# Minibinder substitutions against endo-1,4-beta-xylanase A

Target, endo-1,4-beta-xylanase A from Oscillospiraceae (possibly a single domain): MSDREFAPGSTLTRAMVAQMLYSLEGKPAAGSADFADVAEGAWYADAISWAAGEGIVSGYGDTFGPNDPITREQLAAILYRYAQNEGYKTSQSGKGTEGYLDASSISSYAVKAMDWAVNAGLLSGKGNNTLAPTAGATRAEVAQIFMNFCKDIAK

Starting minibinder, 69 residues: MEFRVLVDEIPSSDDQFFDVLASEENEEVFLGFWQIVREDGNVYFVFAGLSPEQAEELERLWEEIKASR

Structure prediction before any mutation:
């Protein structure tokens, strides 16, 4: 059953990204965050509670959207906040998104994270000089971004 | 069954490792849930929930990628 939830070219969910970071940290003690759409017994509940308690994820008010597709800008924001919490380099190195045709479509909360992610080589254009910030991130894209993050930043 | 790849061994310059594994021909290999874990100072990309057949195919693909480095 779980081995057929997502094809390699499909998007990952927000809960799956939280779980990947949770596993990377060694599944630390969960936080105390509460979301109406996150049941205590759900497989992702500890990861989401931990990530929210650390300020890595914010949710949408009283909901988290655990089964929503993760967008490319959301992924950048989550990694940016995680990197800040861990003391990895997130200092500004310029406006990495400048010059992309759809840079103005980046949500305001994600602008710094997207600039950082592009400058750090974590996130690249989709061809046609666009970043597609609100598009869902595929399984392959997320895996590649996490691999590069772990190799280049989270040392 | 799990298959683990040391992240430091994944080629980063061509971005082809996950494109190969994400192809429609390898869809069964990617049906499992992915994890990233840190163990003893190393970071691994983990393919969990694999059948023996899926693990063999993933290992075969990994060896091809390593041989092309």
């Amino acid at each position: 059953m779980s081995d057929r939830e997502f094809a390699p070219g499909s998007t990952l969910t927000r809960a799956m990204v939280a779980q990947m970071l949770y596993s990377l940290e060694g599944k630390p003690a969960a936080g105390s965050a509460d979301f109406a759409d996150v049941a205590e017994g759900a497989w992702y509940a500890d990861a989401i509670s931990w990530a929210a308690g650390e300020g890595i994820v914010s949710g949408y008010g009283d909901t988290f959207g655990p089964n929503d597709p993760i967008t490319r800008e959301q992924l950048a924001a989550i990694l940016y906040r995680y990197a800040q919490n861990e003391g990895y380099k997130t200092s500004q190195s310029g406006k990495g998104t400048e010059g992309y045709l759809d840079a103005s479509s980046i949500s305001s909360y994600a602008v710094k994270a997207m600039d950082w992610a592009v400058n750090a080589g974590l996130l690249s254009g989709k061809g046609n000089n666009t970043l597609a910030p609100t598009a869902g991130a595929t399984r392959a894209e997320v895996a590649q971004i996490f691999m590069n993050f772990c190799k280049d930043i989270a040392k | 069954m799990e298959f683990r790849v040391l992240v430091d061994e994944i080629p980063s310059s061509d971005d082809q490792f996950f494109d190969v594994l994400a192809s429609e021909e390898n869809e069964e290999v990617f049906l499992g849930f992915w994890q990233i874990v840190r163990e003893d100072g190393n970071v691994y990309f983990v393919f969990a929930g694999l059948s023996p057949e899926q693990a063999e195919e993933l290992e075969r693909l990994w060896e091809e990628i390593k041989a092309s480095r």

The site was a largely helical surface. The binder's second strand lay across it, with Phe33 against target Met16, Gln19 and Trp43, and Ile36 against target Met20 and Phe146. Binder Val7, Ile10 and Phe18 gathered around target Met147.

All structures and outcomes here came from computation rather than an assay. Each round was compared with the parent sequence, the best design up to that point. Residues belong to the binder unless marked as the target's.

## The second strand and surrounding loops

In round 1, Leu31→Ile/Ile36→Thr had a neutral predicted effect and was not kept. The smaller Thr36 gave up target Met20 and Phe146, but retained the backbone hydrogen bond to target Leu24 and rested against that residue. Phe45 picked up target Phe146, perhaps compensating, while Ile31 only grazed the surface.

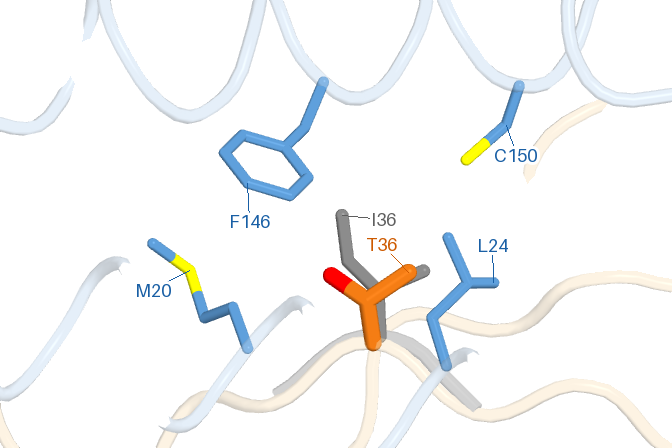
Ile36→Thr beside target Met20, Leu24, Phe146 and Cys150, with the old side chain gray, the new one orange and target residues blue. In every panel, a dashed line is a polar contact in that particular model; the description keeps to bonds found in a majority of the models.

Round 2 introduced Ser13→Asp/Leu31→Asp/Trp34→Leu/Gln35→Asp. The predicted effect was positive, and this became the parent sequence. Leu34 traded tryptophan's contact with target Arg139 for the nonpolar target Met20, keeping target Ala143. Asp35 hydrogen-bonded to target Ser23, which glutamine had only brushed, and Arg38 bonded to the backbone of target Ala154. Neither Asp13 nor Asp31 made a steady contact. The strand may have fitted more closely, though no single substitution could be credited.

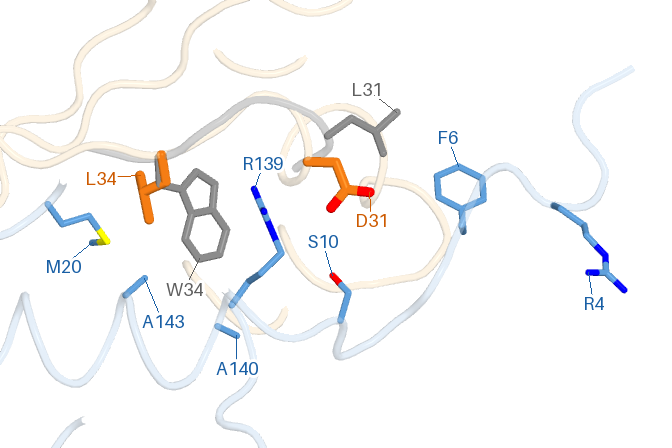
Trp34→Leu and Leu31→Asp, with target residues including Met20, Arg139 and Ala143.

For Asp14→Thr/Glu28→Asn in round 3, the predicted effect was negative, and the binder could not be placed reliably. Both substitutions removed a negative charge from a loop. Asp14 had only skimmed target Gln144 and Glu28 had no lasting contact, so the contacts did not explain the result.

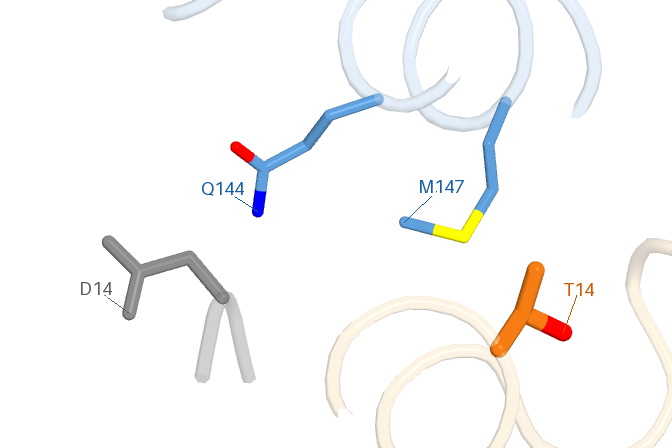
Asp14→Thr overlaid on the parent's pose, near target Gln144 and Met147.

Round 4, Ile10→Trp/Pro11→Tyr/Phe30→Glu/Asp35→Phe, had a strongly negative predicted effect, with no dependable pose. Ile10 and, lightly, Pro11 had touched target Met147 and Lys151, where larger rings may have been hard to fit. Phe30 had lain against target Arg139, and phenylalanine at 35 could not reproduce aspartate's bond to target Ser23. Any of these could have contributed.

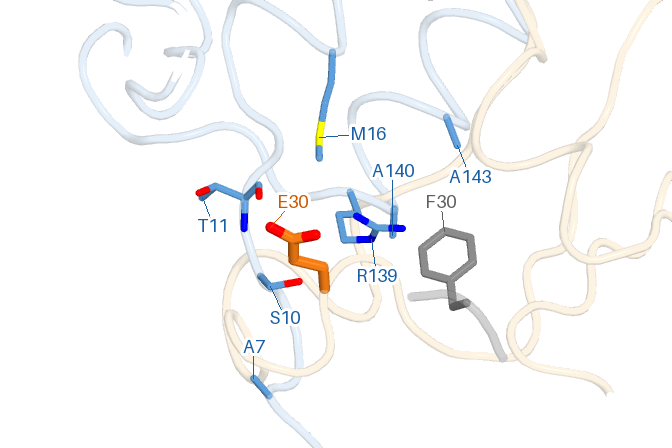
Phe30→Glu overlaid on the parent's pose, with target residues including Met16, Arg139 and Ala140.

The predicted effect of Glu25→Leu/Glu27→Leu/Glu28→Ala/Phe30→Gln in round 5 was neutral, leaving the parent sequence in place. The three glutamates had made little or no contact, and their replacements made no steady ones. Gln30 left target Arg139 and brushed target Phe6 as the pose shifted, suggesting that the ring at 30 was dispensable in this setting.

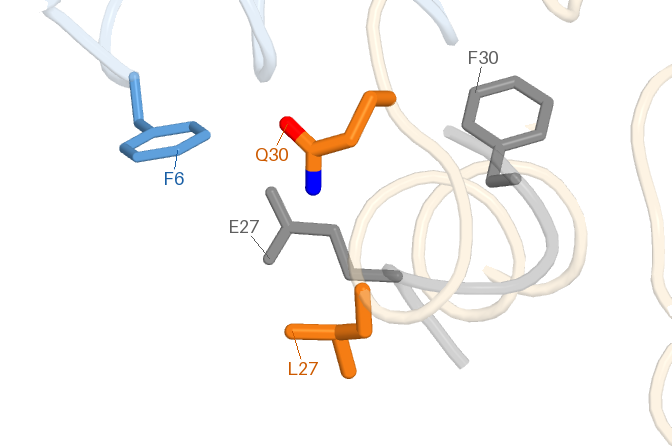
Phe30→Gln and Glu27→Leu near target Phe6, with the old binder overlaid on the new pose.

## The third strand and the surface around target Ala143

In round 6, Glu27→Asp/Phe45→Asp gave a strongly negative predicted effect and no trustworthy pose. Glu27 had been peripheral, near target Ala7 and Pro8, whereas Phe45 had covered target Ala143 and Met147. Putting a carboxylate against that nonpolar patch was the likelier cause, since burying a charge without a partner is costly.

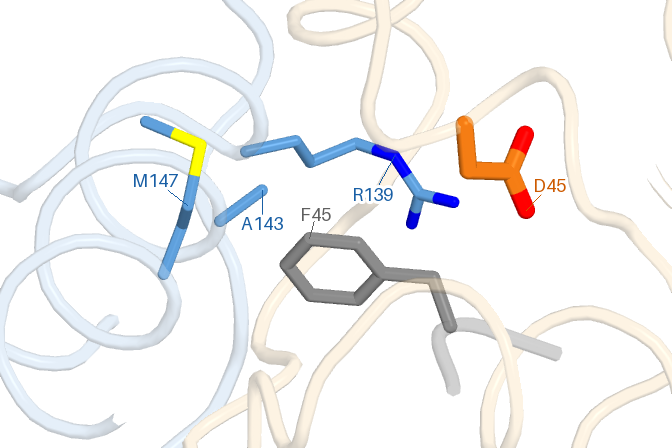
Phe45→Asp overlaid on the parent's pose, facing target Arg139, Ala143 and Met147.

Asn26→Asp/Leu34→Lys followed in round 7, and its predicted effect was negative. Position 26 stayed clear of the target. Where leucine had nestled against target Met20 and Ala143, lysine only just reached the methionine, and Ile36 lost its packing against target Leu24. A positive charge probably suited neither this nonpolar spot nor the nearby target Arg139.

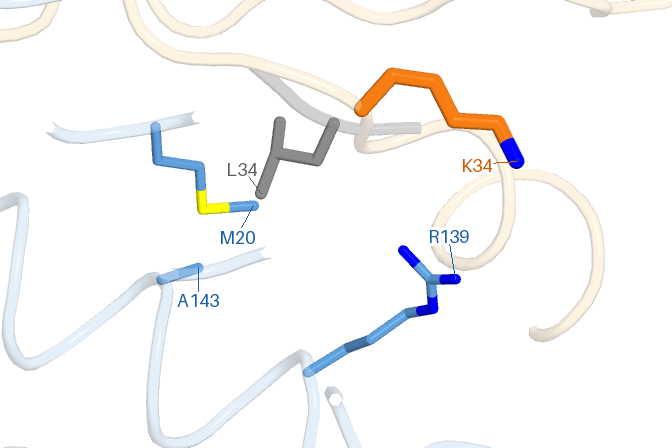
Leu34→Lys among target Met20, Arg139 and Ala143.

With Leu21→Phe/Glu27→Ser in round 8, the predicted effect was positive, and both were carried into the new parent sequence. The new side chains touched lightly, Phe21 at target Arg139 and Ser27 at target Pro8. Elsewhere, Ala22 settled against target Arg139 and Ala140 and Ser12 hydrogen-bonded to target Lys151, although Leu34 loosened from target Met20. The benefit may have been indirect, through the seating of the first helix.

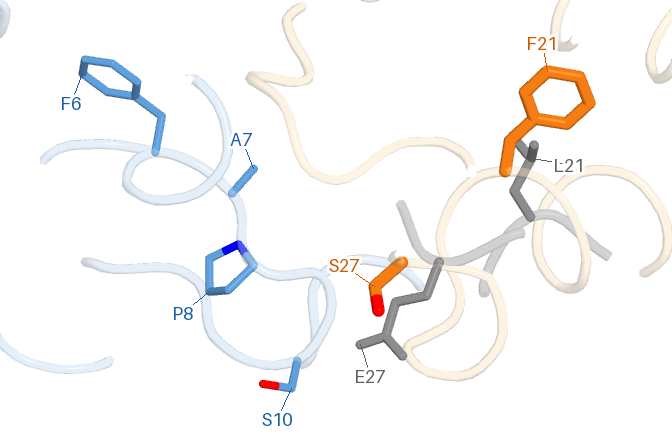
Glu27→Ser and Leu21→Phe, with target Phe6, Ala7, Pro8 and Ser10.

Round 9 tried Gly32→Asn/Gln54→Met, with a negative predicted effect. Asn32 lost glycine's faint contact with target Arg139, and position 54 stayed off the interface. The contacts that Ala22 and Ser12 had just gained disappeared. Glycine may have permitted a loop shape that asparagine disfavored, though the pair was not separated.

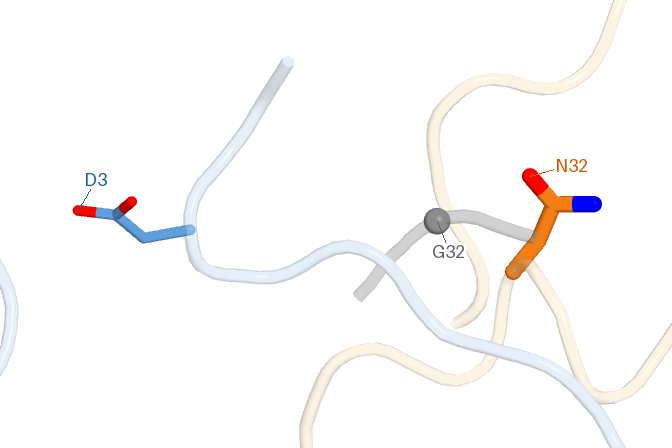
Gly32→Asn near target Asp3.

## The second strand and the surface around target Arg139

For Asp35→Met/Val37→Ala in round 10, the predicted effect was strongly negative, and no reliable pose emerged. Methionine was a poor substitute for aspartate as a hydrogen-bond partner of target Ser23. Val37 had only skirted target Ser23 and Leu24, but alanine favors strands less than valine does. As in round 4, a nonpolar residue at 35 accompanied a large drop, again alongside other changes.

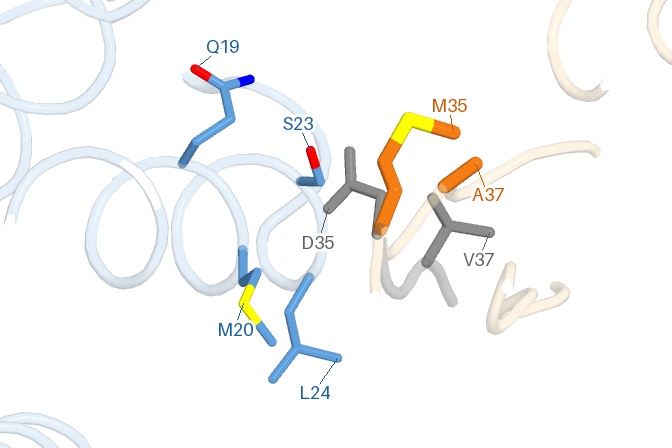
Asp35→Met and Val37→Ala opposite target Gln19, Met20, Ser23 and Leu24.

Round 11 combined Ile10→Phe/Glu24→Tyr/Phe33→Glu/Leu34→Asp, and the predicted effect was negative. Phe10 preserved isoleucine's contacts, but Tyr24 left target Gly9 and Ser10, and Glu33 abandoned target Met16, Gln19 and Trp43. In the shifted pose, Asp34 formed a salt bridge with target Arg139, which apparently could not offset the lost packing.

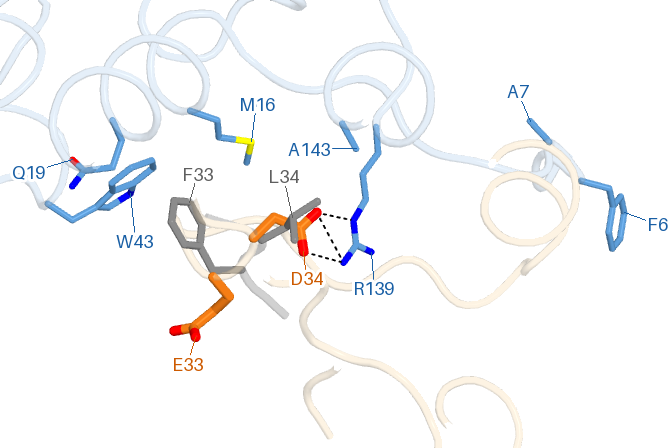
Phe33→Glu and Leu34→Asp, with target residues including Met16, Gln19, Trp43 and Arg139.

Val7→Met/Ala22→Lys/Glu24→Trp/Phe47→Glu, in round 12, had a strongly negative predicted effect. Met7 added target Cys150 to valine's contacts, and Glu47 formed a salt bridge with target Arg139 where phenylalanine had made no steady contact. However, Lys22 lost that arginine, Trp24 lost target Gly9 and Ser10, and the pose moved. Lysine may have been repelled by the arginine, or replacing Phe47 may have disturbed the binder's own core.

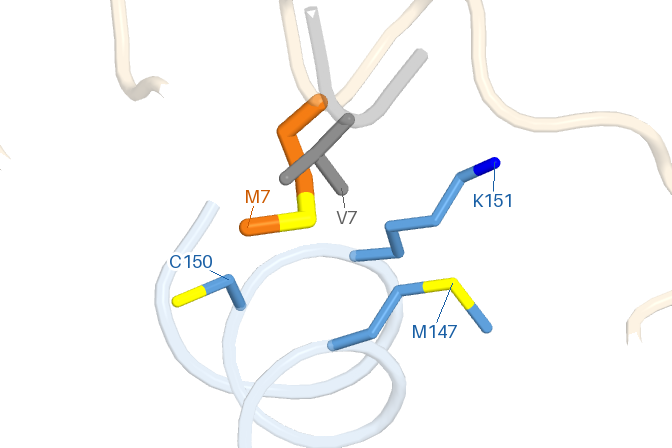
Val7→Met beside target Met147, Cys150 and Lys151.

In round 13, Pro11→Ser/Glu24→Tyr was neutral in its predicted effect and was not adopted. Ser11 remained at the fringe of target Met147, while Tyr24 exchanged target Gly9 and Ser10 for a glancing contact with target Arg139 as the pose shifted. This tolerance suggested that the drop in round 11 owed more to its other substitutions than to Tyr24.

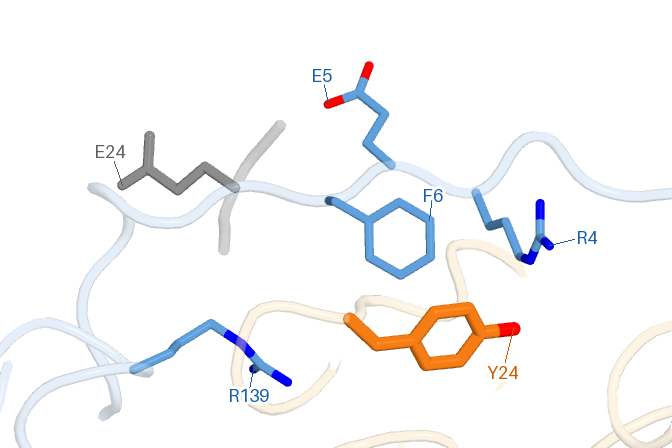
Glu24→Tyr near target Arg4, Glu5, Phe6 and Arg139, with the old binder overlaid on the new pose.

The predicted effect of round 14, Ala22→Leu/Phe30→Val/Leu34→Asn/Leu50→Gly, was strongly negative. Leu22 made weaker contact with target Ala140 than alanine had, and both it and Val30 lost target Arg139. Asn34 hardly reached target Met20, and position 50 stayed away from the target. Together with round 12, this hinted at little room at 22, although glycine could also have weakened the third strand.

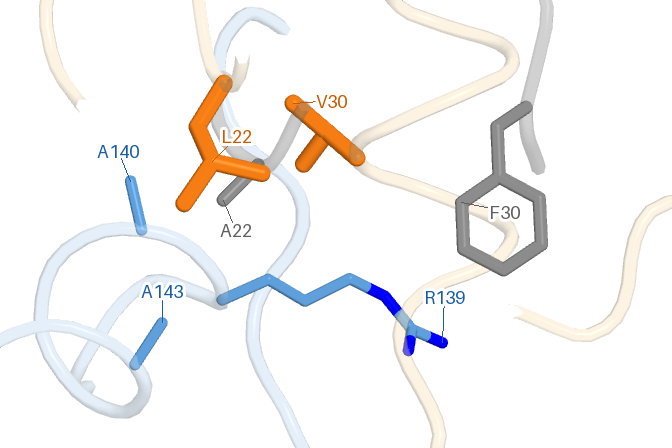
Ala22→Leu and Phe30→Val around target Arg139, Ala140 and Ala143.

## The patches around target Cys150 and Trp43

Round 15 made Ser23→Asn/Val43→Lys, for a negative predicted effect. Asn23 lost a slight contact with target Gly9. Lys43 kept valine's contact with target Cys150, added target Leu24 and hydrogen-bonded to the backbone of target Ala154. Yet the pose shifted and Arg38 lost its own bond to that alanine, so the lysine may simply have displaced an existing partner while bringing charge to a nonpolar patch.

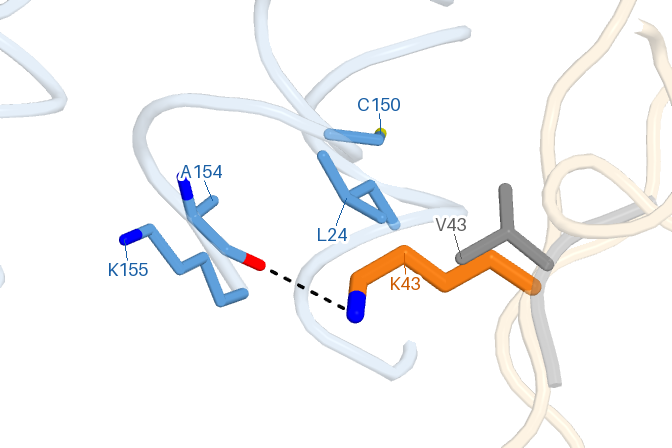
Val43→Lys among target Leu24, Cys150, Ala154 and Lys155.

Glu24→Val/Phe33→Tyr produced a negative predicted effect in round 16. Val24 lost target Gly9 and Ser10, and Tyr33 no longer held target Met16, Gln19 or Trp43. The binder shifted and Ala22 came away too. Because round 13 had tolerated losing Glu24, the likelier explanation was that the site around Phe33 could not accommodate an added hydroxyl.

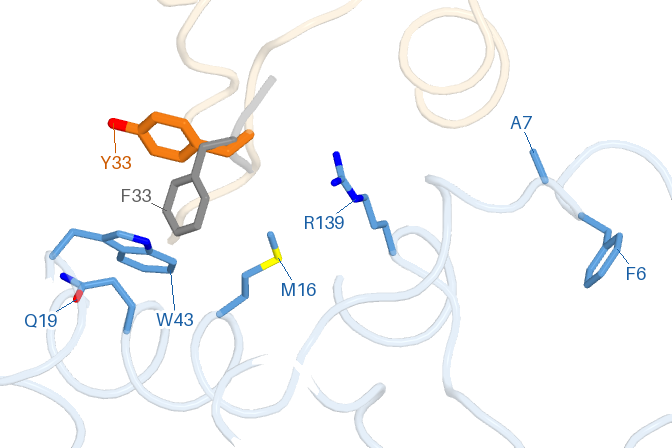
Phe33→Tyr, with target residues including Met16, Gln19 and Trp43.

In round 17, the predicted effect of Asp31→Lys/Phe47→Val was negative. Asp31 had lightly touched target Asp3, Ala7, Pro8 and Arg139, whereas lysine made no steady contact, perhaps repelled by the arginine. Neither residue at 47 engaged the target, but Phe45 lost target Met147, so Phe47 may have supported the interface from within the binder.

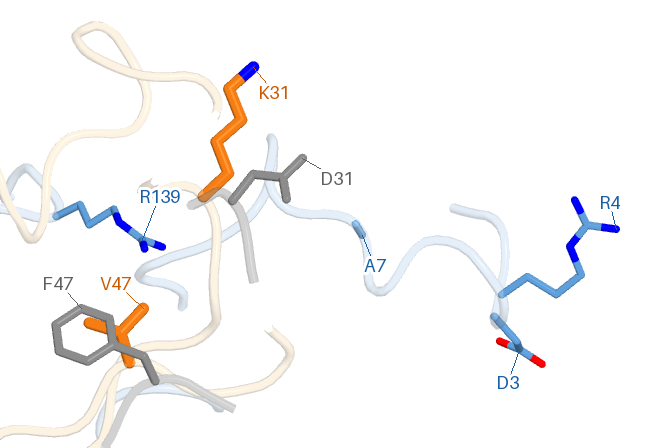
Asp31→Lys and Phe47→Val, with target Asp3, Arg4, Ala7 and Arg139.

Round 18 brought Val7→Leu/Gln16→Pro. Its predicted effect was strongly positive, and both substitutions were kept. The longer Leu7 retained target Met147, reached target Cys150 and made a backbone hydrogen bond to target Lys151, which valine had rested against. Position 16 made no steady contact, but nearby Asp13 now hydrogen-bonded to target Gln144 and Asn148, while Ser12 lost its bond to target Lys151. Proline may have stiffened the start of the helix and positioned the preceding loop. Met7 had also reached target Cys150 in round 12, so that contact alone did not ensure a gain.

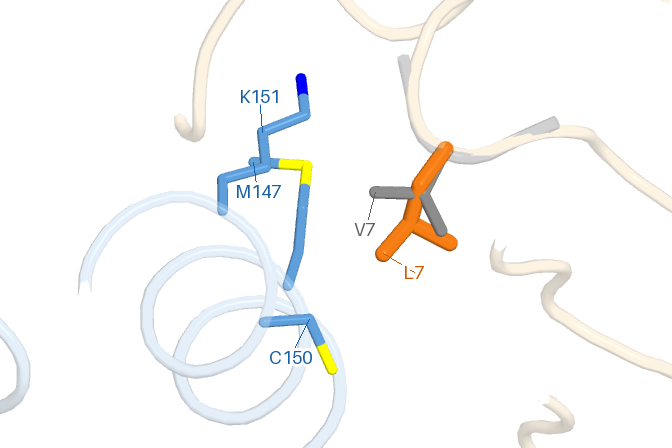
Val7→Leu beside target Met147, Cys150 and Lys151.

## The resulting design

The best design came from round 18 and carried Val7→Leu/Ser13→Asp/Gln16→Pro/Leu21→Phe/Glu27→Ser/Leu31→Asp/Trp34→Leu/Gln35→Asp. It was predicted to be far better than the start, with a confidently modelled interface.

Final sequence: MEFRVLLDEIPSDDDPFFDVFASEENSEVFDGFLDIVREDGNVYFVFAGLSPEQAEELERLWEEIKASR

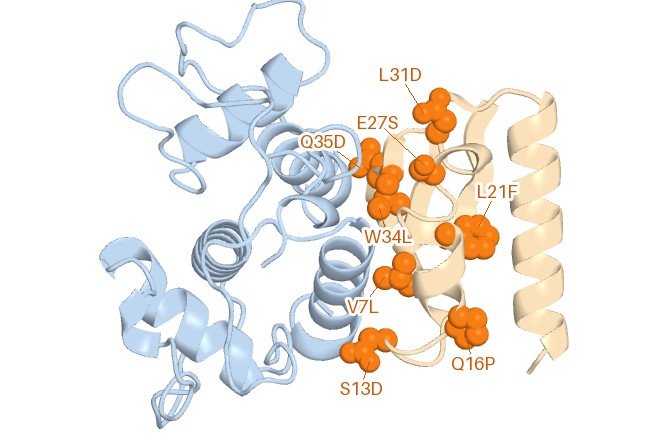
The whole final complex, with the target pale blue, the binder pale orange and side chains that differ from the start as orange spheres.

## What the target wants from a binder

The predictions favored nonpolar cover over target Ala143, Met147 and Cys150, supplied by Leu7, Ile10, Phe18, Val43 and Phe45. On the second strand, they favored phenylalanine at 33 against target Met16, Gln19 and Trp43, and leucine at 34, which ended beside target Arg139. Ile36 covered target Met20 and Phe146 and paired its backbone with target Leu24, though threonine was tolerated there. A small Ala22 suited the close approach to target Ala140.

Polar side chains were favored where they had specific partners: Asp35 with target Ser23, Asp13 with target Gln144 and Asn148, and Arg38 with the backbone of target Ala154. The loop from 24 to 30 accepted several changes, though not every combination.

Since substitutions always came in groups, what to avoid remained an inference. The predictions disfavored designs with charge at 43 or 45, tyrosine or glutamate at 33, polar residues at 34, nonpolar residues at 35, bulk at 22, or a replacement for Phe47. Lysines near target Arg139 also fared poorly, and salt bridges to that arginine did not rescue designs that had lost packing elsewhere.